The target is a DUF5675 domain-containing protein from Cyclobacteriaceae.

Target sequence: MILQLFRKYRPEKTVGFLMAEGKLITKTIEQTRIFPTPCIKEGKYEVLLKYNERRGWYLQIDNEPPDKYTIAPLDKGKYVPLLGIAPVLHWDRDVKFSKLATFKVLEALEKVFASGDRVWLEITEGDQDFLEDD

Starting nanobody sequence (numbered sequentially along the chain): QVQLVESGGGLVQAGGSLRLSCAASGYTSSIDAIGWFRQAPGKEREGVAAMILELDVRLYADSVKGRFTISRDKGKNTVYLQMDSLKPEDTATYYCAANLEDSPNFQYDQWGQGTQVTVSS

Structure prediction before any mutation:
């Protein structure tokens, strides 16, 4: 399965649409390109389902170490993730639903992971209208 | 606030089956997900399977895919792990745990006391 992330680089954060098979799964938020630990570079990456005791089950973007990017909820009280891609319902409000948005991503990938098939993430700059929050 | 009790462990021959149950009680409306975990002697605890309850999303470790099935009883606070085609390497203490709505990420904050599964050759 191929996930497509179409993103736009705002001054304060990177916003995006996460798509699968032509269908919108969620909106996304990432760090800016100019931050010391910026959003992951555009490209194609494998997405791995992993577990550890601190995070539980999580989606790791398989890129070259040491910067291990993930698809994970925003940390409580944050509006921009420090590292990785945060699924959200809205870019500019109600960011508290990032956990639910992340559950929707996992729902979209459930059958692919269960079958043992690989998941790929293609990240590109989009030319869509990113001005509307909703 | 949430209590979890595992049951269904035991001794079984390789190729056999067991079904584990995780009964949740207390403030169960706060539970987002139930996970199954295992720890063999001298090893780190590892995730086996998890279920996101509202969306019925099921997640499995690679080592158990196609052999284990997580499910729940609709309308009850019980989650099951059906373990088929058991191997000696599946021998471990099995725990269920809950990810609560207030937990960061998918961190599991409430744990059962565990049930032993032993698979003989």
């Amino acid at each position: 399965m191929i996930l497509q992330l179409f993103r736009k680089y705002r001054p304060e954060k990177t916003v995006g649409f996460l798509m699968a098979e032509g269908k919108l799964i969620t909106k996304t938020i990432e760090q800016t390109r100019i931050f010391p630990t910026p959003c992951i570079k555009e490209g194609k990456y494998e997405v791995l389902l992993k577990y550890n005791e601190r995070r539980g089950w999580y989606l790791q973007i398989d890129n070259e170490p040491p910067d291990k990017y993930t698809i994970a909820p925003l940390d409580k009280g944050k509006y921009v993730p420090l590292l990785g891609i945060a699924p959200v319902l809205h870019w500019d409000r109600d960011v508290k639903f990032s956990k639910l948005a992340t559950f929707k991503v996992l729902e979209a990938l459930e059958k692919v992971f269960a079958s043992g098939d690989r998941v790929w993430l293609e990240i590109t700059e989009g030319d869509q209208d990113f001005l509307e929050d909703d | 606030q949430v209590q979890l009790v595992e049951s269904g462990g035991g001794l079984v021959q390789a190729g056999g089956s067991l079904r584990l149950s995780c009964a949740a009680s207390g403030y169960t409306s706060s539970i987002d997900a139930i996970g199954w975990f295992r720890q063999a002697p001298g090893k780190e605890r590892e995730g086996v399977a998890a279920m996101i309850l509202e969306l019925d999303v099921r997640l499995y470790a690679d080592s158990v895919k196609g052999r284990f099935t997580i499910s729940r009883d609709k309308g009850k606070n019980t989650v099951y792990l059906q373990m088929d085609s058991l191997k000696p390497e599946d021998t471990a203490t099995y725990y269920c745990a809950a990810n609560l709505e207030d937990s960061p990420n998918f961190q599991y904050d409430q744990w059962g006391q565990g049930t032993q599964v032993t698979v003989s050759s």

Every structure described here, and every gain or loss in binding, is a computational estimate rather than a measurement.

## Variant 1: V57S

V57S likely makes the nanobody a much looser binder than the reference, the best design so far, which at this point is the starting sequence. In CDR2, Val57 rests against Leu106, Glu107 and Glu110 on a target helix. Serine is smaller and polar, and the variant cannot be placed on the target with confidence. Lost nonpolar contact is a plausible cause, at least with the surrounding binder residues as they stand.

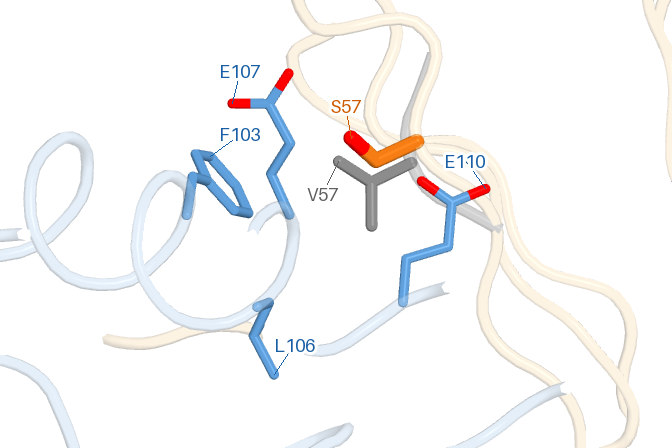
V57S beside target Phe103, Leu106, Glu107 and Glu110, with the old side chain in gray, the new one in orange and target residues in blue. Throughout, dashed lines are the polar contacts of just the one model drawn; the discussion ignores those that don't recur across predictions.

## Variant 2: D32I and I52L

According to the prediction, the D32I and I52L variant binds far worse than the reference. Asp32 in CDR1 forms a salt bridge with target Lys99 and touches target Phe103, while Ile52 in CDR2 lies against target Phe103 and Leu106. No reliable pose emerges for the variant. Isoleucine cannot pair with the lysine's charge, and leucine branches differently from the isoleucine it replaces, so either change could be responsible.

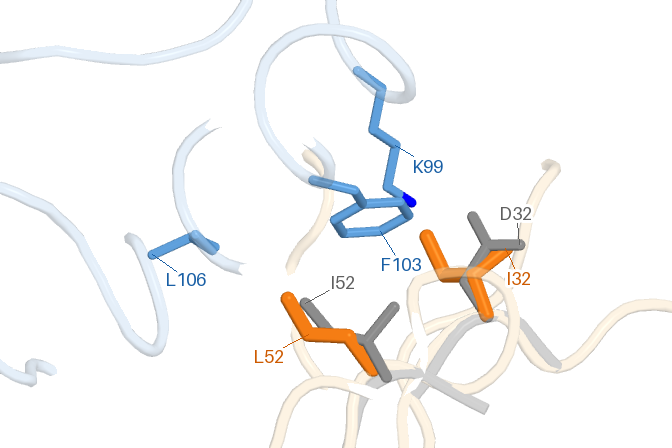
I52L and D32I, laid onto the earlier design's pose, with target Lys99, Phe103 and Leu106.

## Variant 3: D32R and V57D

With D32R and V57D, the nanobody is expected to hold the target much more loosely. The contacts of Asp32 and Val57 give way to an uncertain pose. Arg32 would bring a positive charge to target Lys99, and Asp57 a negative one to target Glu107 and Glu110. Repulsion at either site is a reasonable inference.

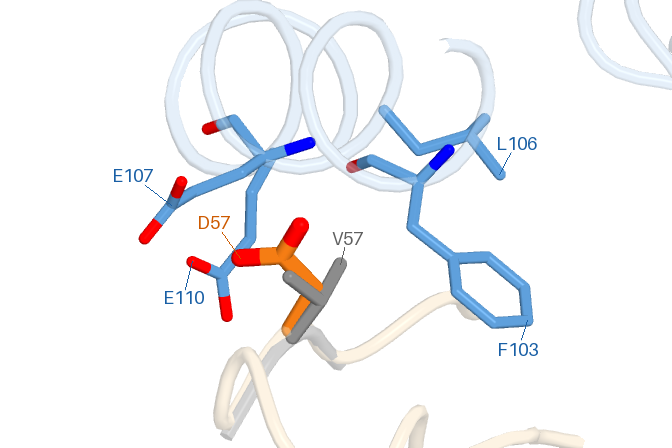
V57D, laid onto the earlier design's pose, with target Phe103, Leu106, Glu107 and Glu110.

## Variant 4: R58P and Q107R

R58P together with Q107R likely yields a far looser binder. Arg58 in CDR2 holds target Glu110 through both a salt bridge and a hydrogen bond from its backbone, whereas Gln107 in CDR3 only grazes target Glu53, Arg54 and Arg55. The variant has no dependable pose. Proline lacks both the charge and the backbone NH, and Arg107 would sit near two target arginines, so each replacement carries a possible cost.

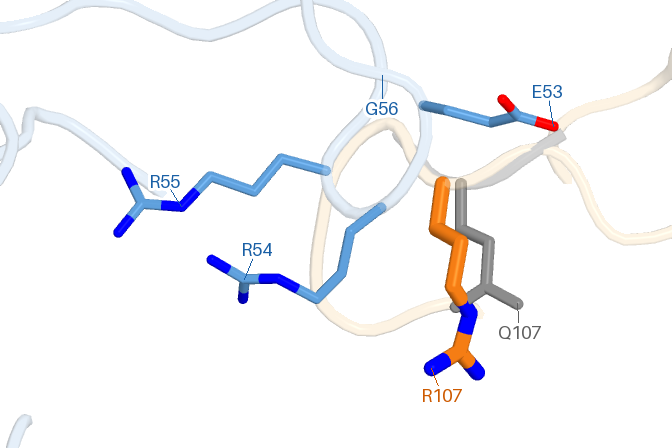
Q107R beside target Glu53, Arg54, Arg55 and Gly56.

## Variant 5: R58Q and L59S

The prediction has the R58Q and L59S variant binding far worse than the reference, again without a settled pose. Glutamine can keep a backbone hydrogen bond to target Glu110, but not the salt bridge. Leu59, also in CDR2, covers target Leu49 and Trp57, and serine is probably too small and polar to do the same. The two effects cannot be separated.

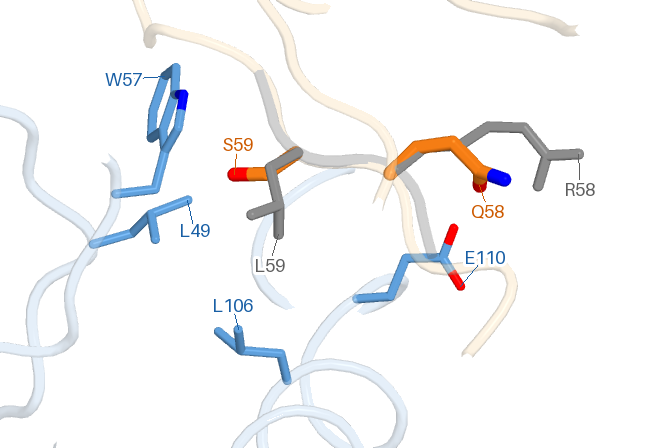
L59S and R58Q, laid onto the earlier design's pose, with target Leu49, Trp57, Leu106 and Glu110.

## Variant 6: R58K and N99V

For R58K with N99V, the computed result is much looser binding, and the nanobody's position is uncertain. Lysine preserves the positive charge facing target Glu110. Valine, however, cannot make the side-chain hydrogen bond that Asn99 in CDR3 offers to target Lys99. Chemistry makes N99V the stronger suspect, although it is not tested alone.

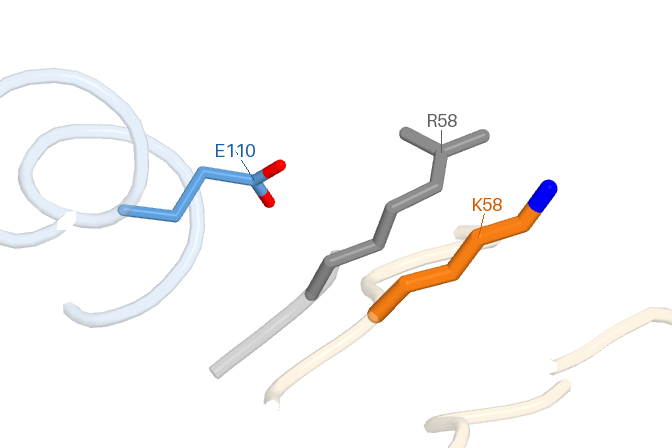
R58K beside target Glu110.

## Variant 7: V57S, R58K and F106M

V57S, R58K and F106M together likely make a tighter binder, and this variant becomes the reference. Ser57 keeps contact with target Glu107 and hydrogen-bonds to Glu110. Lys58 retains the backbone bond to that glutamate but loses the salt bridge. In CDR3, Phe106 had touched target Lys99, Thr102, Phe103 and Leu106 and shared a backbone hydrogen bond with Arg55. Met106 instead lies against target Pro73, Thr102 and Phe103.

V57S and R58K both appeared in much weaker variants, so their effects appear to depend on context. The flexible methionine may let the loops settle differently, but the gain belongs to all three replacements as a set.

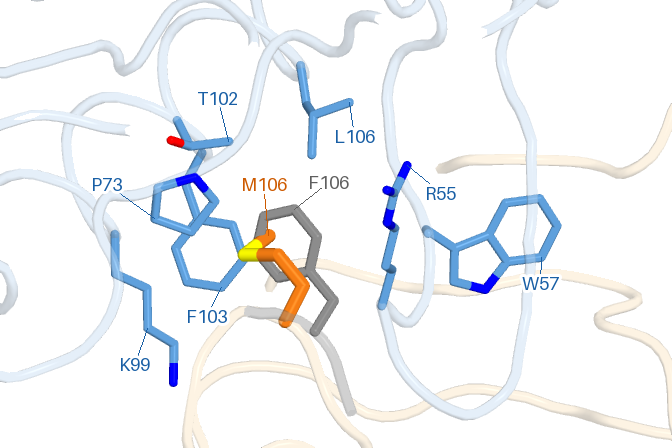
F106M among target Arg55, Trp57, Pro73, Lys99, Thr102, Phe103 and Leu106.

## Variant 8: S57I and M106F

According to the prediction, the S57I and M106F variant binds far worse than the reference. No trustworthy pose is found. Isoleucine removes the hydroxyl that bonded to target Glu110, and phenylalanine returns a rigid ring to the site where methionine reached target Pro73. Both resemble or restore the starting residues, which suggests that added hydrophobic bulk is not enough here.

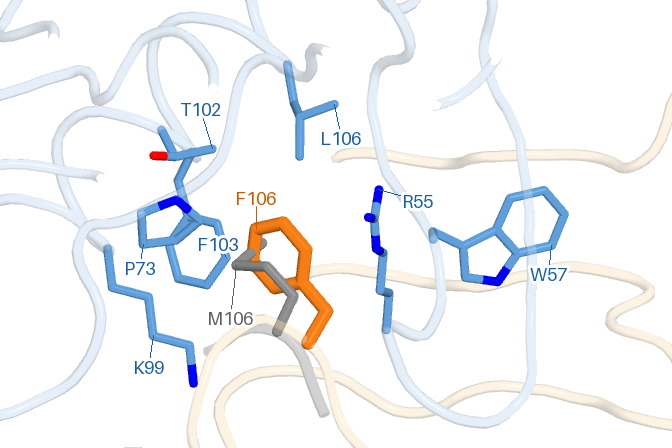
M106F among target Arg55, Trp57, Pro73, Lys99, Thr102, Phe103 and Leu106.

## Variant 9: D102S and N105G

With D102S and N105G, the nanobody is expected to bind more tightly, and both CDR3 replacements pass into the reference. Position 102 has no lasting target contact before or after. Asn105 leaned on target Pro73, whereas Gly105 only brushes Pro73 and Lys99. Elsewhere, binder Leu55 gains contact with target Lys104, and binder Met106 leaves target Thr102. These contacts do not readily explain the gain, though glycine may allow a more favorable loop shape.

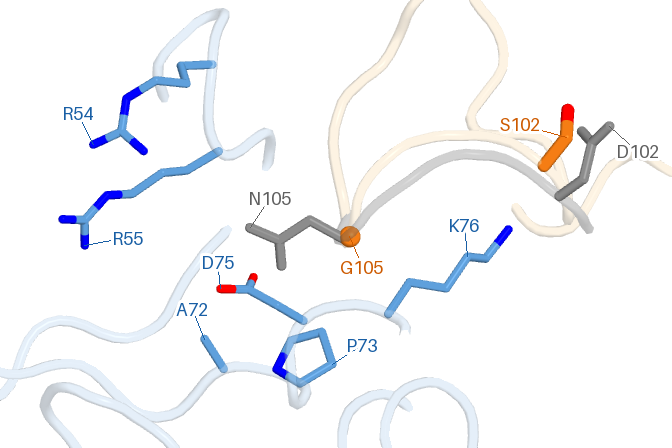
N105G and D102S with target Arg54, Arg55, Ala72, Pro73, Asp75 and Lys76.

## Variant 10: S57I, N99D and M106F

S57I, N99D and M106F likely make the nanobody a far looser binder. In the reference, binder Ser57 touches target Glu107, binder Asn99 bonds to target Lys99, and binder Met106 meets target Pro73 and Phe103. The variant cannot be positioned reliably. Aspartate could in principle pair with the lysine, but it accompanies two replacements that already fared badly together, so little is learned about N99D itself.

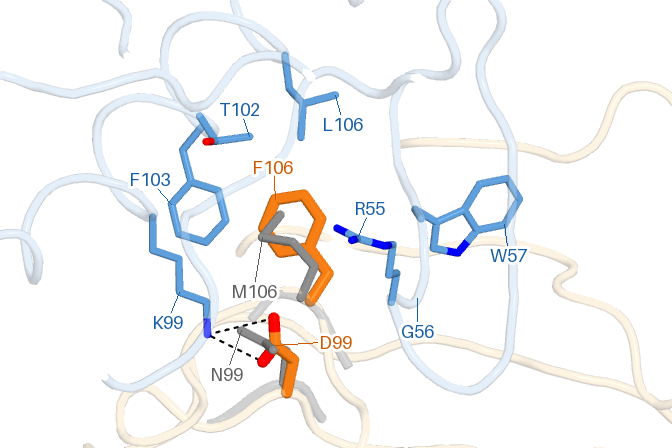
M106F and N99D with target Arg55, Gly56, Trp57, Lys99, Thr102, Phe103 and Leu106.

## Variant 11: M106V

The M106V variant is predicted to bind far worse than the reference, with no convincing pose. Because this replacement stands alone, it shows directly that the model is sensitive to binder position 106. Valine is nonpolar like methionine, but short and branched near the backbone, and it probably cannot span target Pro73 and Phe103. Reach and shape seem to matter beyond hydrophobicity.

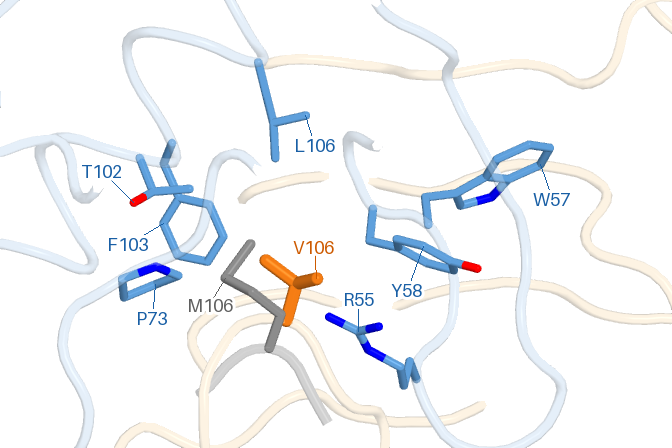
M106V among target Arg55, Trp57, Tyr58, Pro73, Thr102, Phe103 and Leu106.

## Variant 12: S103N

For S103N, the computed result is tighter binding, and the variant becomes the reference. Ser103 in CDR3 scarcely reaches target Lys99, whereas Asn103 hydrogen-bonds to it through the binder's backbone. Neighboring Pro104 also comes to rest on target Lys76. Since the new bond uses the backbone, asparagine probably helps by adjusting the loop's conformation.

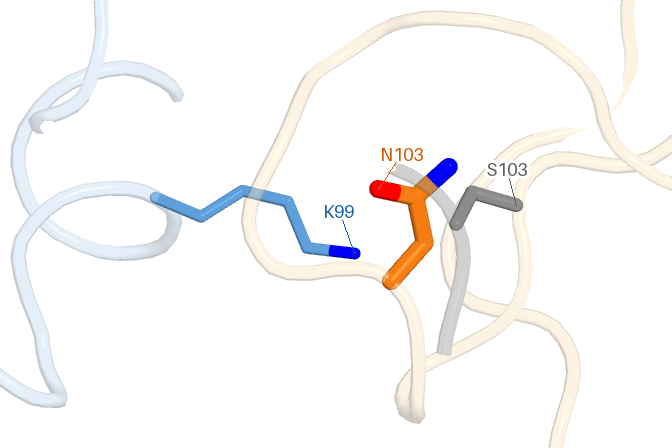
S103N beside target Lys99.

## Variant 13: N99M and E101G

N99M with E101G likely makes a looser binder than the reference. Met99 lies against target Lys99 and Phe103 but gives up the asparagine's hydrogen bond. Binder position 101 stays at the fringe of that lysine with either residue. Binder Gly105 gains a backbone bond to the lysine, while binder Leu55 loses target Lys104. The result suggests that nonpolar contact is a poor substitute for the bond from Asn99, although two residues change at once.

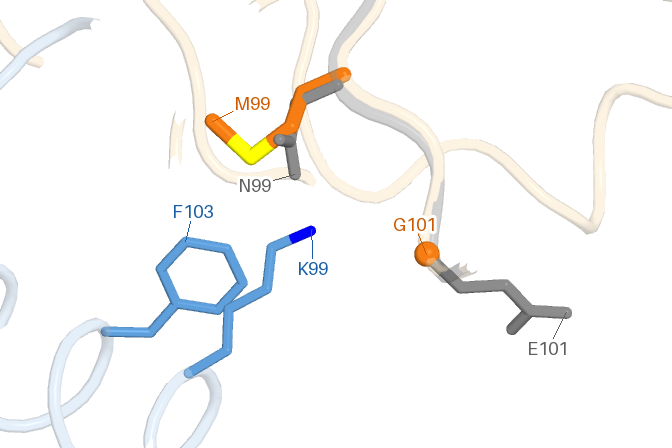
N99M and E101G with target Lys99 and Phe103.

## Variant 14: A33S and E101G

According to the prediction, the A33S and E101G variant binds better than the reference, which it replaces. Position 33 in CDR1 makes no persistent target contact as alanine or serine, and Gly101, like the glutamate, only skims target Lys99. The new interaction lies elsewhere, in a hydrogen bond from Tyr108 of CDR3 to target Trp57, so the benefit is presumably indirect. Neither replacement is isolated, but the tolerance of Gly101 here points toward N99M as the liability in the previous variant.

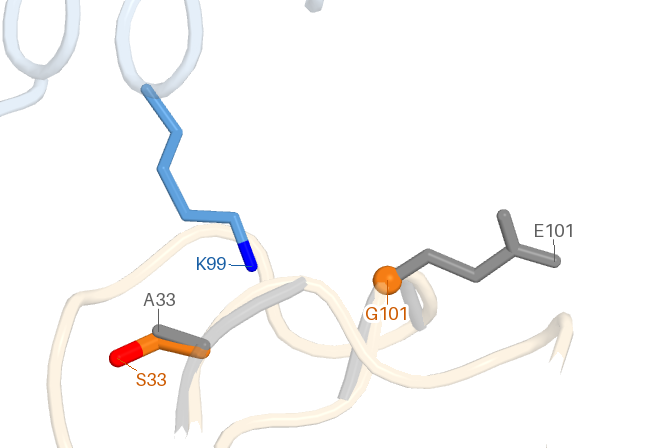
E101G and A33S with target Lys99.

## Variant 15: D56Y and L59F

With D56Y and L59F, the nanobody is expected to bind more loosely. Position 56 in CDR2 remains marginal to target Glu110. Leu59 touches target Leu49, Trp57 and Leu106, whereas Phe59 exchanges the tryptophan for Glu110. Binder Ser57 trades its contact with target Glu107 for a hydrogen bond to Glu110, and binder Tyr108 gains target Gly56 but loses its bond to Trp57. The larger ring may disturb the fit around the tryptophan, though a contribution from D56Y cannot be excluded.

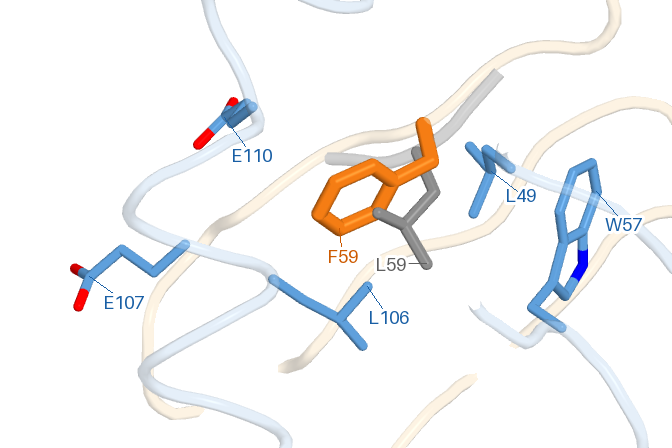
L59F among target Leu49, Trp57, Leu106, Glu107 and Glu110.

## Variant 16: L59Y and Y108Q

L59Y and Y108Q likely make a far looser binder, for which no clear pose is obtained. Both original residues touch target Trp57, Leu59 through nonpolar contact and Tyr108 through packing and a hydrogen bond. Tyr108 also meets target Tyr51. Tyrosine may be too bulky at position 59, and glutamine removes the aromatic surface at 108, so the pair could undermine this patch from two sides.

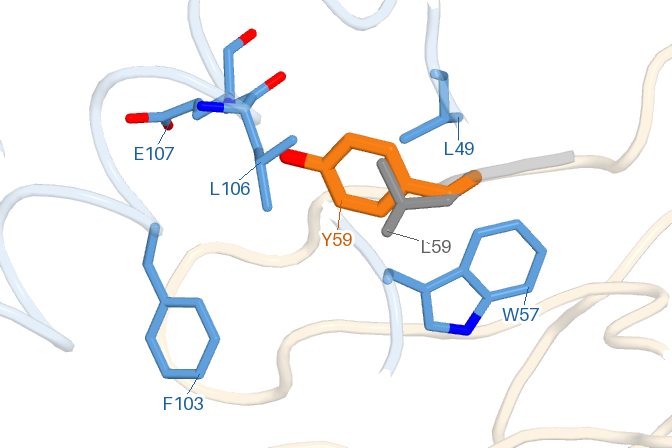
L59Y, laid onto the earlier design's pose, with target Leu49, Trp57, Phe103, Leu106 and Glu107.

## Variant 17: A50Y and G105A

The A50Y and G105A variant is predicted to bind far worse than the reference. Tyr50 in CDR2 touches target Trp57 as alanine did, and Ala105, like glycine, hardly meets target Lys99. The losses occur around them. Binder Leu59 shifts from target Trp57 to Glu110, binder Tyr108 loses its bond to the tryptophan, and binder Gln107 loses its bond to the backbone of target Arg54. Crowding by Tyr50 is a plausible cause, but alanine may also restrict CDR3.

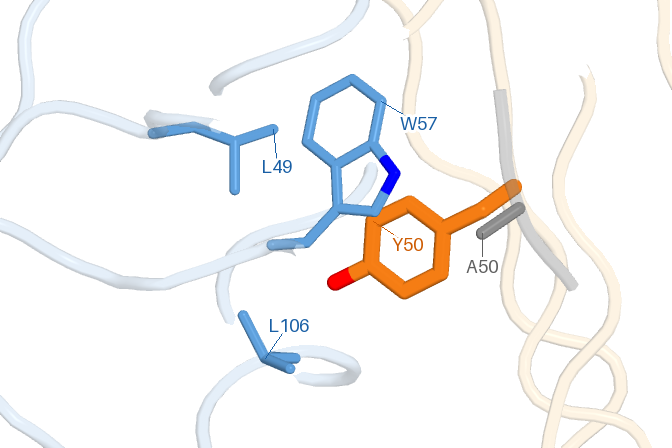
A50Y beside target Leu49, Trp57 and Leu106.

## The resulting design and the needs of the target

The best design overall is variant 14, which carries A33S, V57S, R58K, E101G, D102S, S103N, N105G and F106M. It is predicted to bind far better than the starting nanobody, with a confidently modelled interface.

Final sequence: QVQLVESGGGLVQAGGSLRLSCAASGYTSSIDSIGWFRQAPGKEREGVAAMILELDSKLYADSVKGRFTISRDKGKNTVYLQMDSLKPEDTATYYCAANLGSNPGMQYDQWGQGTQVTVSS

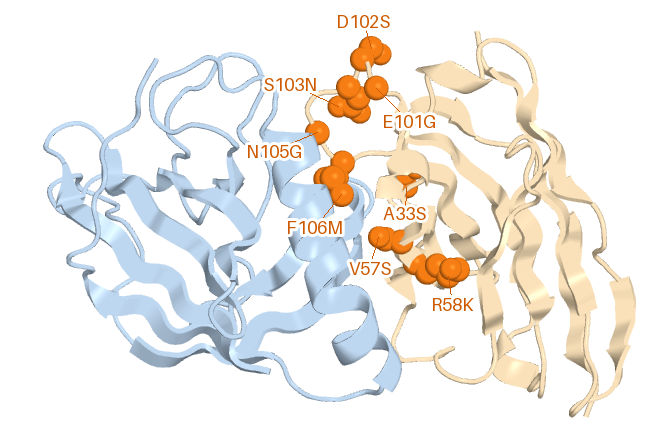
The whole final complex, with the target in pale blue, the binder in pale orange and the side chains that differ from the start as orange spheres.

The predictions favor a binder that surrounds target Lys99 with polar partners: a carboxylate at position 32, an asparagine at 99, and backbone hydrogen bonds from Leu100 and Asn103. Beside it, target Phe103 takes nonpolar contact from binder Ile52, Leu55 and Met106, the last a long, flexible side chain that also reaches target Pro73. Target Trp57 and its neighbors appear to suit a small residue at binder position 50, leucine at 59 and tyrosine at 108.

At target Glu110, the backbone bond from binder position 58 persists, while the salt bridge is dispensable in the combination of Ser57, Lys58 and Met106. The framework adds bonds from Arg45 to target Glu53 and from Lys65 to the backbone of target Phe113, and contact between Phe37 and target Tyr51, though none of these is varied. Small or polar residues at binder positions 33, 101, 102 and 105 accompany predicted gains despite little direct contact.

The predictions disfavor valine at binder position 106. Less certainly, since the evidence comes from combined replacements, they also disfavor aromatic rings at 50 and 59, a return to phenylalanine at 106, proline at 58, loss of the ring at 108, nonpolar residues at 32 and 99, and like charges facing target Lys99 or the glutamates of its helix.